A serine between an aspartate and a phenylalanine, at the start of a helix, is the landmark of this site. It belongs to a carrier domain-containing protein from Alphaproteobacteria, perhaps represented here by just one domain, and the binder is a nanobody.

Target sequence: MSDKASIVQFLIAALEKKRGPVPGADAVEQERYRYLDGGHVDSFALLHFIMEIEAEYGITLTAEDTQSDEFRWIGGLAGLIAGKLG

Starting nanobody: QVQLQESGGGLVQPGGSLRLSCAASGLTYRHYVMSWYRQAPGKERELVATTLNTIGLAQYADSVKGRFTISRDNAKNTVSLQMNSLKPEDTAVYYCNLSAVLRGLEYDYWGQGTQVTVSS

All structures and outcomes here are model predictions, and experiments might show different effects on binding. Numbering runs sequentially along each chain, without an antibody scheme. Every substitution is in the nanobody, and each round is compared with the working design, the best one so far.

## Round 1: Leu52Phe + Gly56Asp + Ser99Leu

This combination is predicted to bind better than the starting nanobody and becomes the working design. In CDR2, Phe52 keeps leucine's contacts with target Leu46 and Leu47 and also reaches Ile50. In CDR3, Leu99 touches target Phe44, as serine did, and adds Leu47. Asp56 only grazes target Arg72. Fuller coverage of the hydrophobic helix face is a plausible explanation, though no single substitution can take the credit.

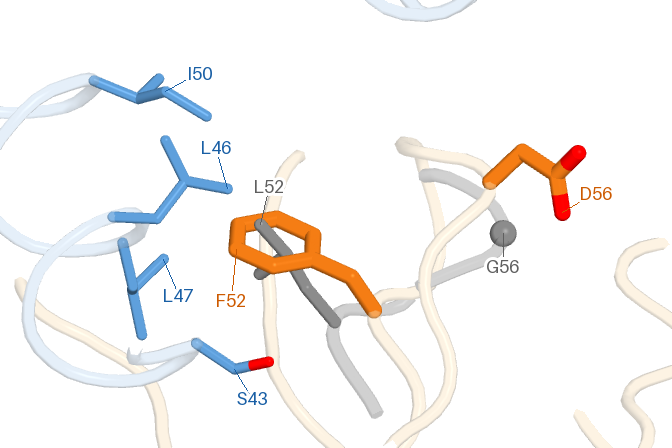
Leu52Phe and Gly56Asp are shown with old side chains in gray, new ones in orange, and target Ser43, Leu46, Leu47 and Ile50 in blue. Each close-up shows one of several predicted models, with close polar atoms joined by dashes; the text follows the consensus of the predictions, so the two can differ.

## Round 2: His31Phe + Phe52Trp

Predicted affinity falls sharply, and the pair is dropped. In CDR1, Phe31 lies against target Ile50, Leu61 through Ala63, and Thr66, but cannot make histidine's hydrogen bonds to Glu54 and the Leu61 backbone. Trp52 adds a contact with target Ser43, while binder Gln59 loses a hydrogen bond to that serine. Lost polar bonds or crowding by the larger rings could be responsible.

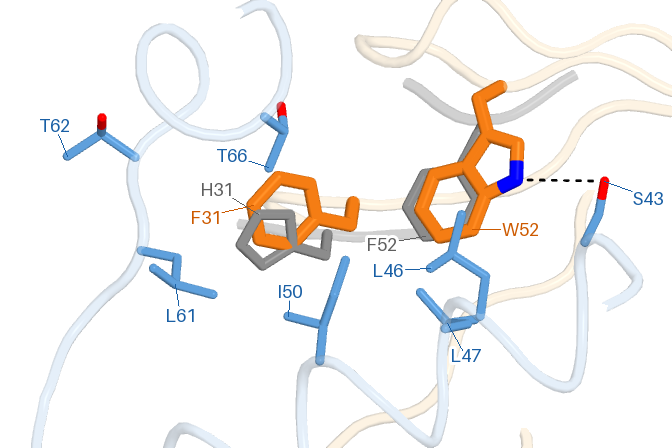
His31Phe and Phe52Trp are shown with target Ser43, Leu46, Leu47, Ile50, Leu61, Thr62 and Thr66.

## Round 3: Asn53Asp + Ala100Ser

The pair is predicted to be very harmful and is discarded. Position 53 in CDR2 has no lasting target contact with either side chain, and position 100 in CDR3 only brushes target Leu47. Nearby, binder Ile55 loses target Leu46. Direct contacts do not explain so large an effect, which may involve loop shape.

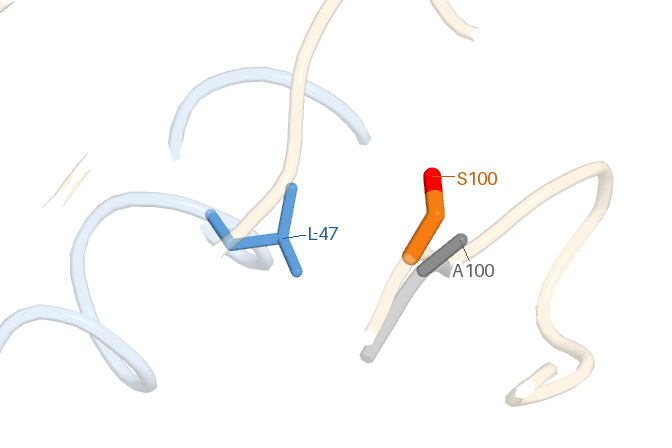
Ala100Ser is shown beside target Leu47.

## Round 4: His31Ile

The variant is predicted to bind worse, so His31 stays. Isoleucine gives up the hydrogen bonds to target Glu54 and the Leu61 backbone, leaving Ile50 for Leu47 and Met51. Binder Arg30 picks up both polar partners, but Phe52 also loses target Ile50. In this setting, the new packing apparently does not repay what is lost.

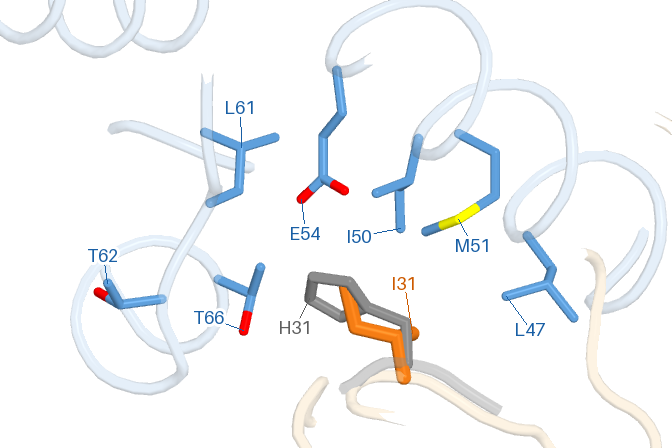
His31Ile is shown with target Leu47, Ile50, Met51, Glu54, Leu61, Thr62 and Thr66.

## Round 5: Leu57Phe

Predicted affinity falls, and leucine is retained. Leu57, in CDR2, rests against target Ser43, whereas phenylalanine also spreads over Leu36, Val41, Asp42 and Leu46. The contacts do not account for the decline, a reminder that touching more residues need not mean fitting better.

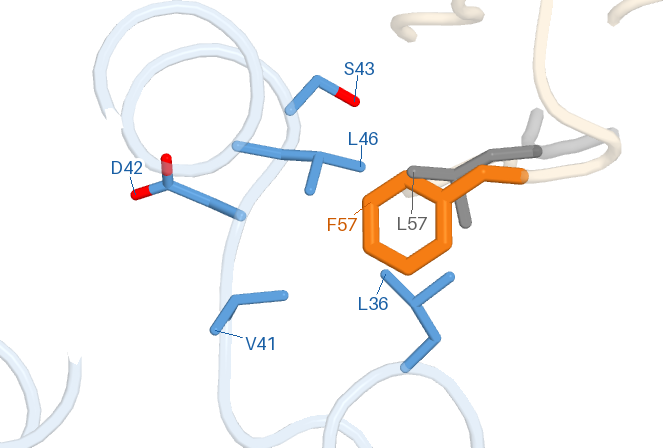
Leu57Phe is shown with target Leu36, Val41, Asp42, Ser43 and Leu46.

## Round 6: Ile55Leu

This substitution is predicted to be harmless but brings no gain, so Ile55 remains. Leucine keeps the CDR2 contacts with target Thr66 and Phe71 while letting go of Leu46. That patch seems to accept either branching pattern in a hydrophobic side chain of this size.

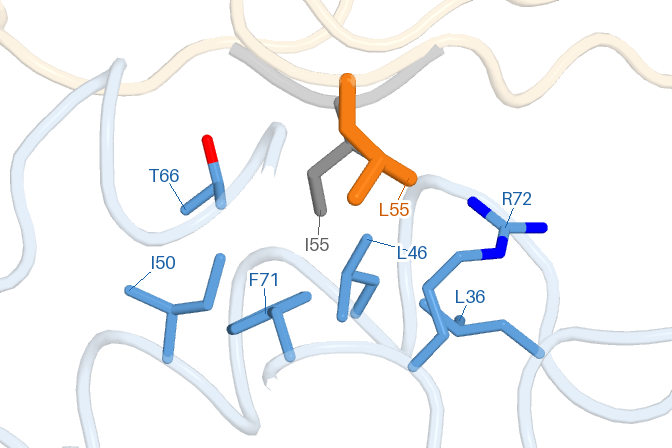
Ile55Leu is shown with target Leu36, Leu46, Ile50, Thr66, Phe71 and Arg72.

## Round 7: Arg30Lys + Val33Lys + Glu106Gln

The trio is predicted to bind much worse and is set aside. In CDR1, Lys30 trades contact with target Thr60 for a salt bridge to Glu54, and Lys33 keeps Ser43 but loses valine's packing against Phe44 and Leu47. In CDR3, Gln106 abandons the hydrogen bond to target His48 and lies against Phe44. A long, charged side chain by the hydrophobic helix face is a reasonable suspect, but the effects cannot be separated.

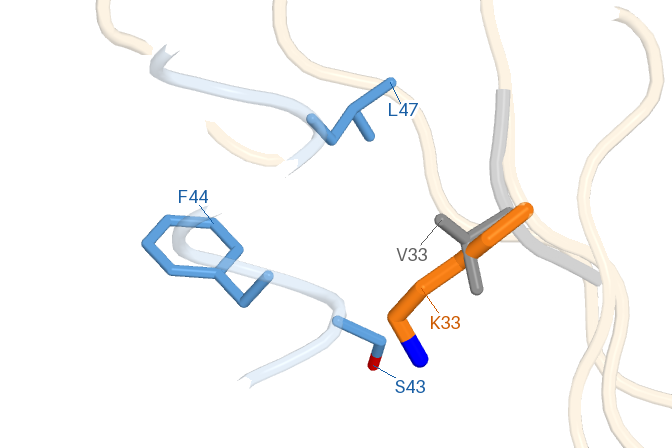
Val33Lys is shown with target Ser43, Phe44 and Leu47.

## Round 8: Val33Thr + Ser35Arg

Predicted affinity holds roughly steady, and the working design stands. Thr33 also keeps only target Ser43, while position 35, at the end of CDR1, goes from grazing Phe44 to grazing Ser43. Losing valine's hydrophobic contacts is therefore tolerable in this pair, perhaps because threonine preserves its compact shape.

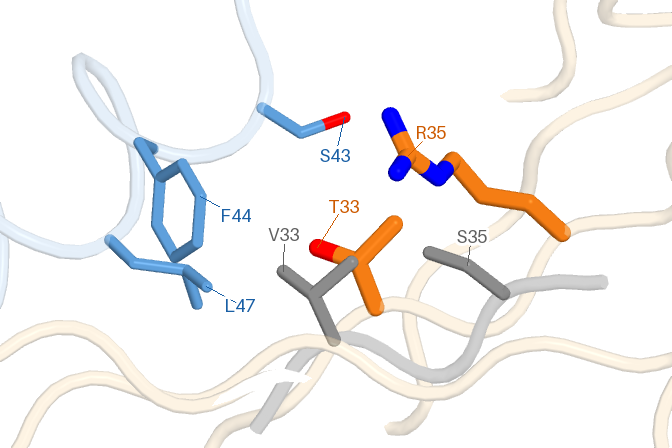
Val33Thr and Ser35Arg are shown with target Ser43, Phe44 and Leu47.

## Round 9: Arg30Asn + Ala58Thr

Together these are predicted to be helpful, and both enter the working design. Where arginine leaned on target Thr60, the shorter Asn30 hydrogen-bonds to the Leu61 backbone. Thr58, in CDR2, makes only a faint new contact with target Ser43, but the backbone of binder Phe52 gains a hydrogen bond to that serine, and binder Leu57 meets target Asp42. The benefit could come from either loop settling more closely.

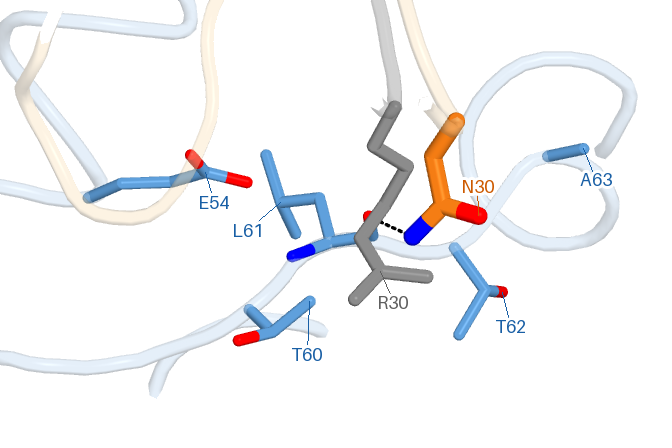
Arg30Asn is shown with target Glu54, Thr60, Leu61, Thr62 and Ala63.

## Round 10: Leu57Tyr

The variant is predicted to bind about as well, and Leu57 stays. Leucine now covers target Val41, Asp42, Ser43 and Leu46, with a hydrogen bond from its backbone to Ser43. Tyrosine leaves Asp42 and Ser43, reaches Leu36 and Gly39, and hydrogen-bonds to the Val41 backbone. That bond, which phenylalanine's side chain cannot make, may offset the losses.

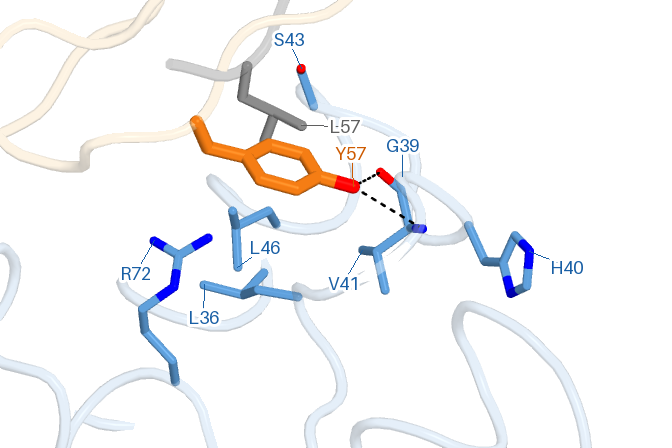
Leu57Tyr is shown with target Leu36, Gly39, His40, Val41, Ser43, Leu46 and Arg72.

## Round 11: Tyr32His + Ser35Ala + Arg103Tyr

These substitutions are predicted to be neutral and are not adopted. Positions 32 and 35 in CDR1 still only skim target Leu47 and Phe44, respectively. In CDR3, Tyr103 brushes target Glu54 and Gly58 through Thr60, where arginine had no stable contact. Such glancing encounters probably contribute little.

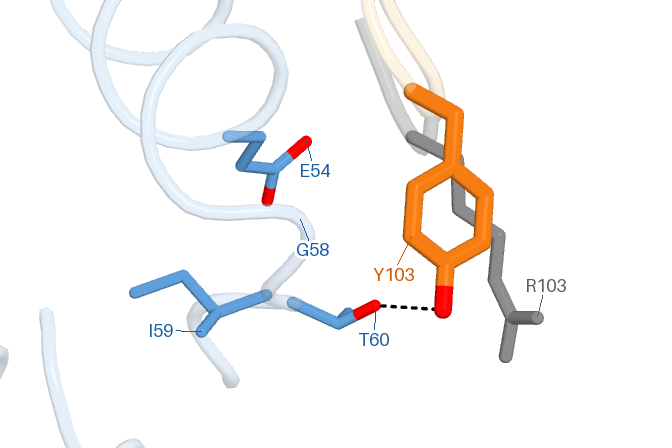
Arg103Tyr is shown with target Glu54, Gly58, Ile59 and Thr60.

## Round 12: Leu57Gln + Thr58Ile

Predicted affinity drops, so neither is kept. Gln57 touches target Leu36 and hydrogen-bonds to its backbone, but loses leucine's packing on Val41, Asp42, Ser43 and Leu46. Ile58 grazes target Ser43 as threonine did, and binder Phe52 loses its backbone hydrogen bond there. The new polar bond seems a poor exchange for the lost packing.

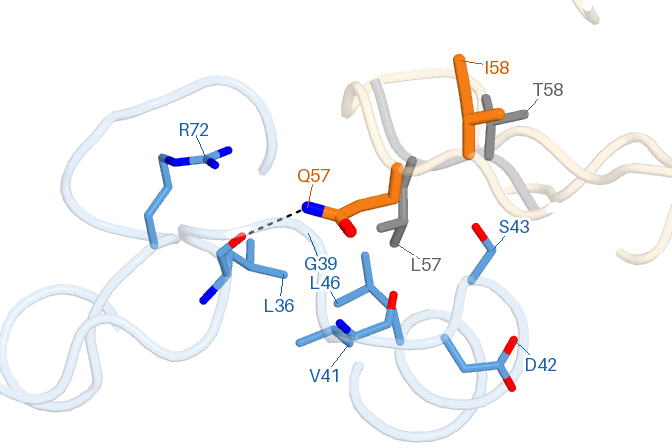
Leu57Gln and Thr58Ile are shown with target Leu36, Gly39, Val41, Asp42, Ser43, Leu46 and Arg72.

## Round 13: Leu57Gln

Alone, this substitution is also predicted to be harmful and is left behind. Gln57 retains only its backbone hydrogen bond to target Ser43, and binder Phe52 again loses its own. Glutamine is thus enough to cause a decline without Ile58, probably because its amide is a poor partner for target Val41 and Leu46.

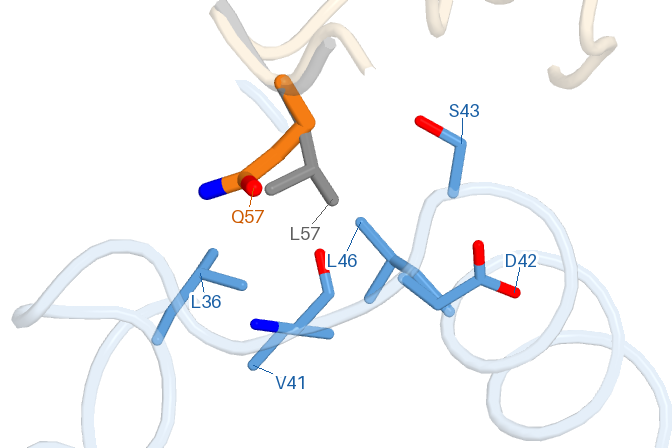
Leu57Gln is shown with target Leu36, Val41, Asp42, Ser43 and Leu46.

## Round 14: Phe52Trp

Tryptophan is predicted to bind far worse, and Phe52 remains. The indole touches the same target residues, Ser43, Leu46, Leu47 and Ile50, but the backbone hydrogen bond to Ser43 disappears. Binder Thr54 and Ile55 also lose their packing on target Ala63 and Thr66, respectively. The larger ring likely displaces CDR2, which may also have contributed in round 2.

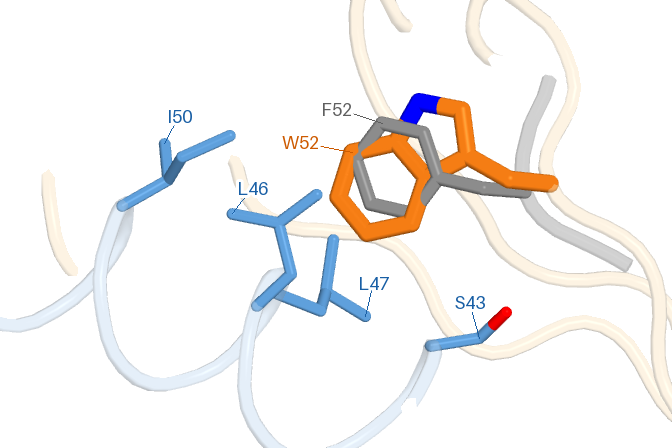
Phe52Trp is shown with target Ser43, Leu46, Leu47 and Ile50.

## Round 15: Asn30Asp + Phe52Lys + Leu99His

Predicted affinity falls steeply, and the set is rejected. The nanobody takes a different pose, with Asp30 making no lasting contact. Lys52 leaves target Ser43, Leu46 and Leu47 for Met51 and a salt bridge with Glu54, keeping Ile50. His99 moves from target Phe44 and Leu47 to His48 and Met51. Making both hydrophobic positions polar may remove what holds the original pose.

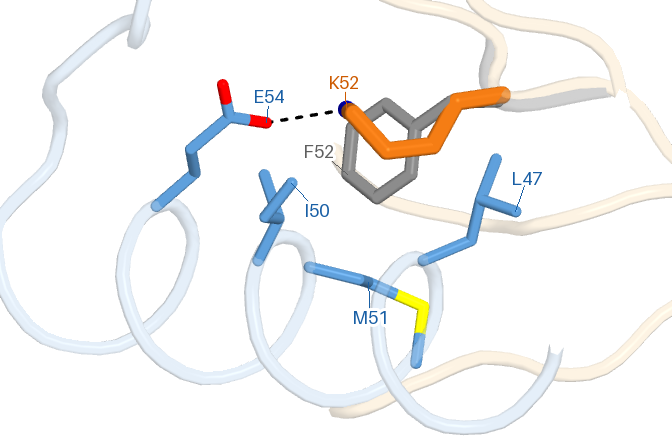
Phe52Lys is shown with target Leu47, Ile50, Met51 and Glu54, with the old binder laid onto the new pose.

## Round 16: His31Ile

On this background, predicted affinity rises, and Ile31 joins the working design. Histidine here has no hydrogen bond to target Glu54 to lose, only the one to the Leu61 backbone. Isoleucine keeps the packing on target Ile50, Leu61 and Thr62 and adds Thr66, while the backbone of binder Gly104 bonds to target Glu54. Since round 4, only Asn30 and Thr58 have been added, so they apparently let isoleucine settle into this patch.

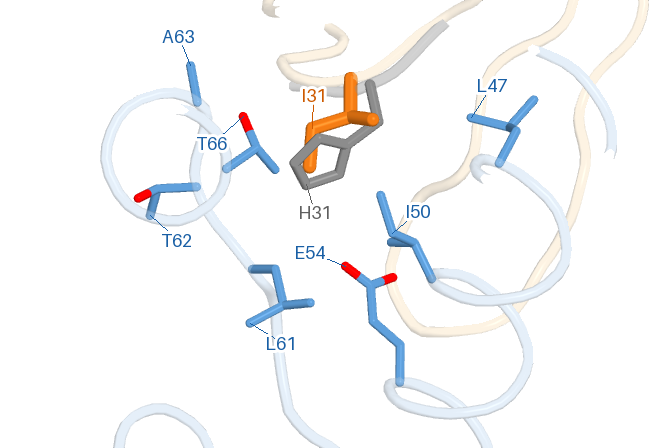
His31Ile is shown with target Leu47, Ile50, Glu54, Leu61, Thr62, Ala63 and Thr66.

## Round 17: Asn30Asp + Phe52Leu

Little change in affinity is predicted, and the working design is kept. Asp30 engages target Thr62 and Ala63 and hydrogen-bonds to the Ala63 backbone, where asparagine merely grazed Ala63. Leu52 only skims target Ser43, Leu46 and Leu47 and loses the backbone bond to Ser43. A gain in CDR1 may balance a loss in CDR2.

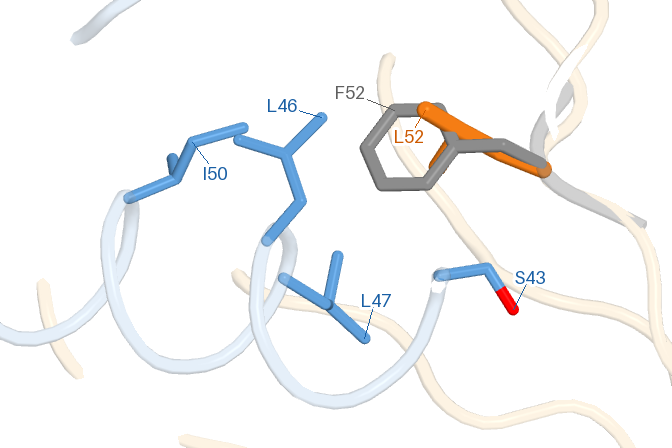
Phe52Leu is shown with target Ser43, Leu46, Leu47 and Ile50.

## Round 18: Tyr32Gly + Thr58Val

The pair is predicted to bind worse and is not carried forward. Position 32 still just brushes target Leu47, and Val58 loses threonine's faint contact with Ser43. Binder Thr54 and Leu57 lose packing on target Gln67 and Leu46, respectively. These changes explain little, though glycine may loosen CDR1.

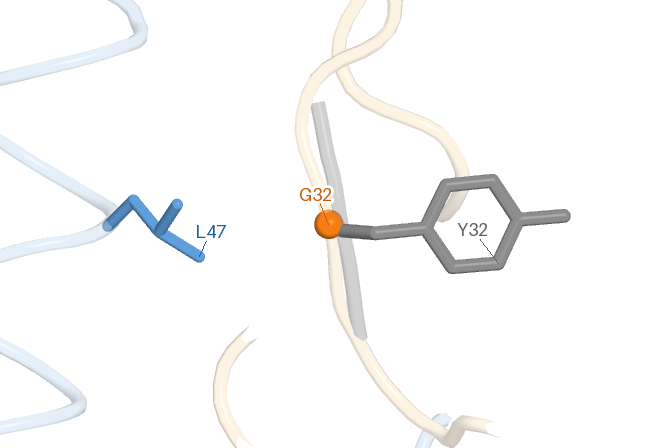
Tyr32Gly is shown beside target Leu47.

## What this target wants

The best design comes from round 16 and is predicted to bind far better than the start, with a confidently modelled interface. It carries Arg30Asn + His31Ile + Leu52Phe + Gly56Asp + Ala58Thr + Ser99Leu.

Final nanobody: QVQLQESGGGLVQPGGSLRLSCAASGLTYNIYVMSWYRQAPGKERELVATTFNTIDLTQYADSVKGRFTISRDNAKNTVSLQMNSLKPEDTAVYYCNLLAVLRGLEYDYWGQGTQVTVSS

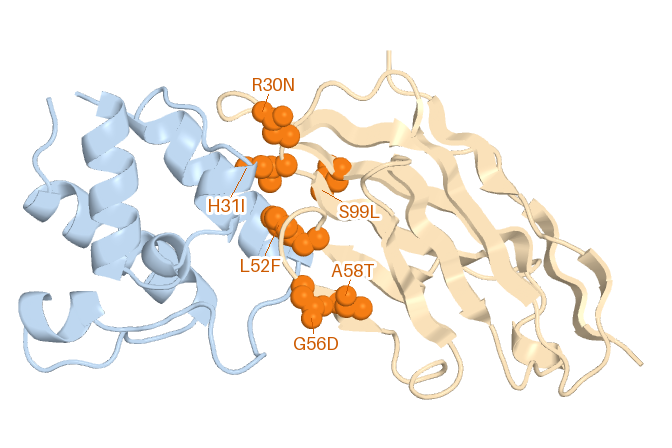
The final complex is shown with the target in pale blue, the binder in pale orange and the side chains that differ from the start as orange spheres.

The predictions favor moderately sized hydrophobic side chains over target Phe44, Leu46 and Leu47, supplied by binder Val33, Phe52, Leu57 and Leu99. Binder Ile55, or a leucine there, covers target Thr66 and Phe71. Ile31 suits the patch formed by target Ile50, Leu61, Thr62 and Thr66, but is favored only once Asn30 and Thr58 are present.

Polar contacts frame this core. Target Ser43 hydrogen-bonds with binder Gln59 and the backbones of Phe52 and Leu57. Binder Thr54 bonds to target Thr66 and Gln67, binder Glu106 to target His48, and the CDR3 backbone to target Glu54.

The predictions argue against tryptophan at binder position 52 and against glutamine or phenylalanine at 57. Combinations that put lysine at 33 or 52 also fare badly, despite new salt bridges. Even positions with little target contact call for care, as Asn53Asp + Ala100Ser and Tyr32Gly + Thr58Val show.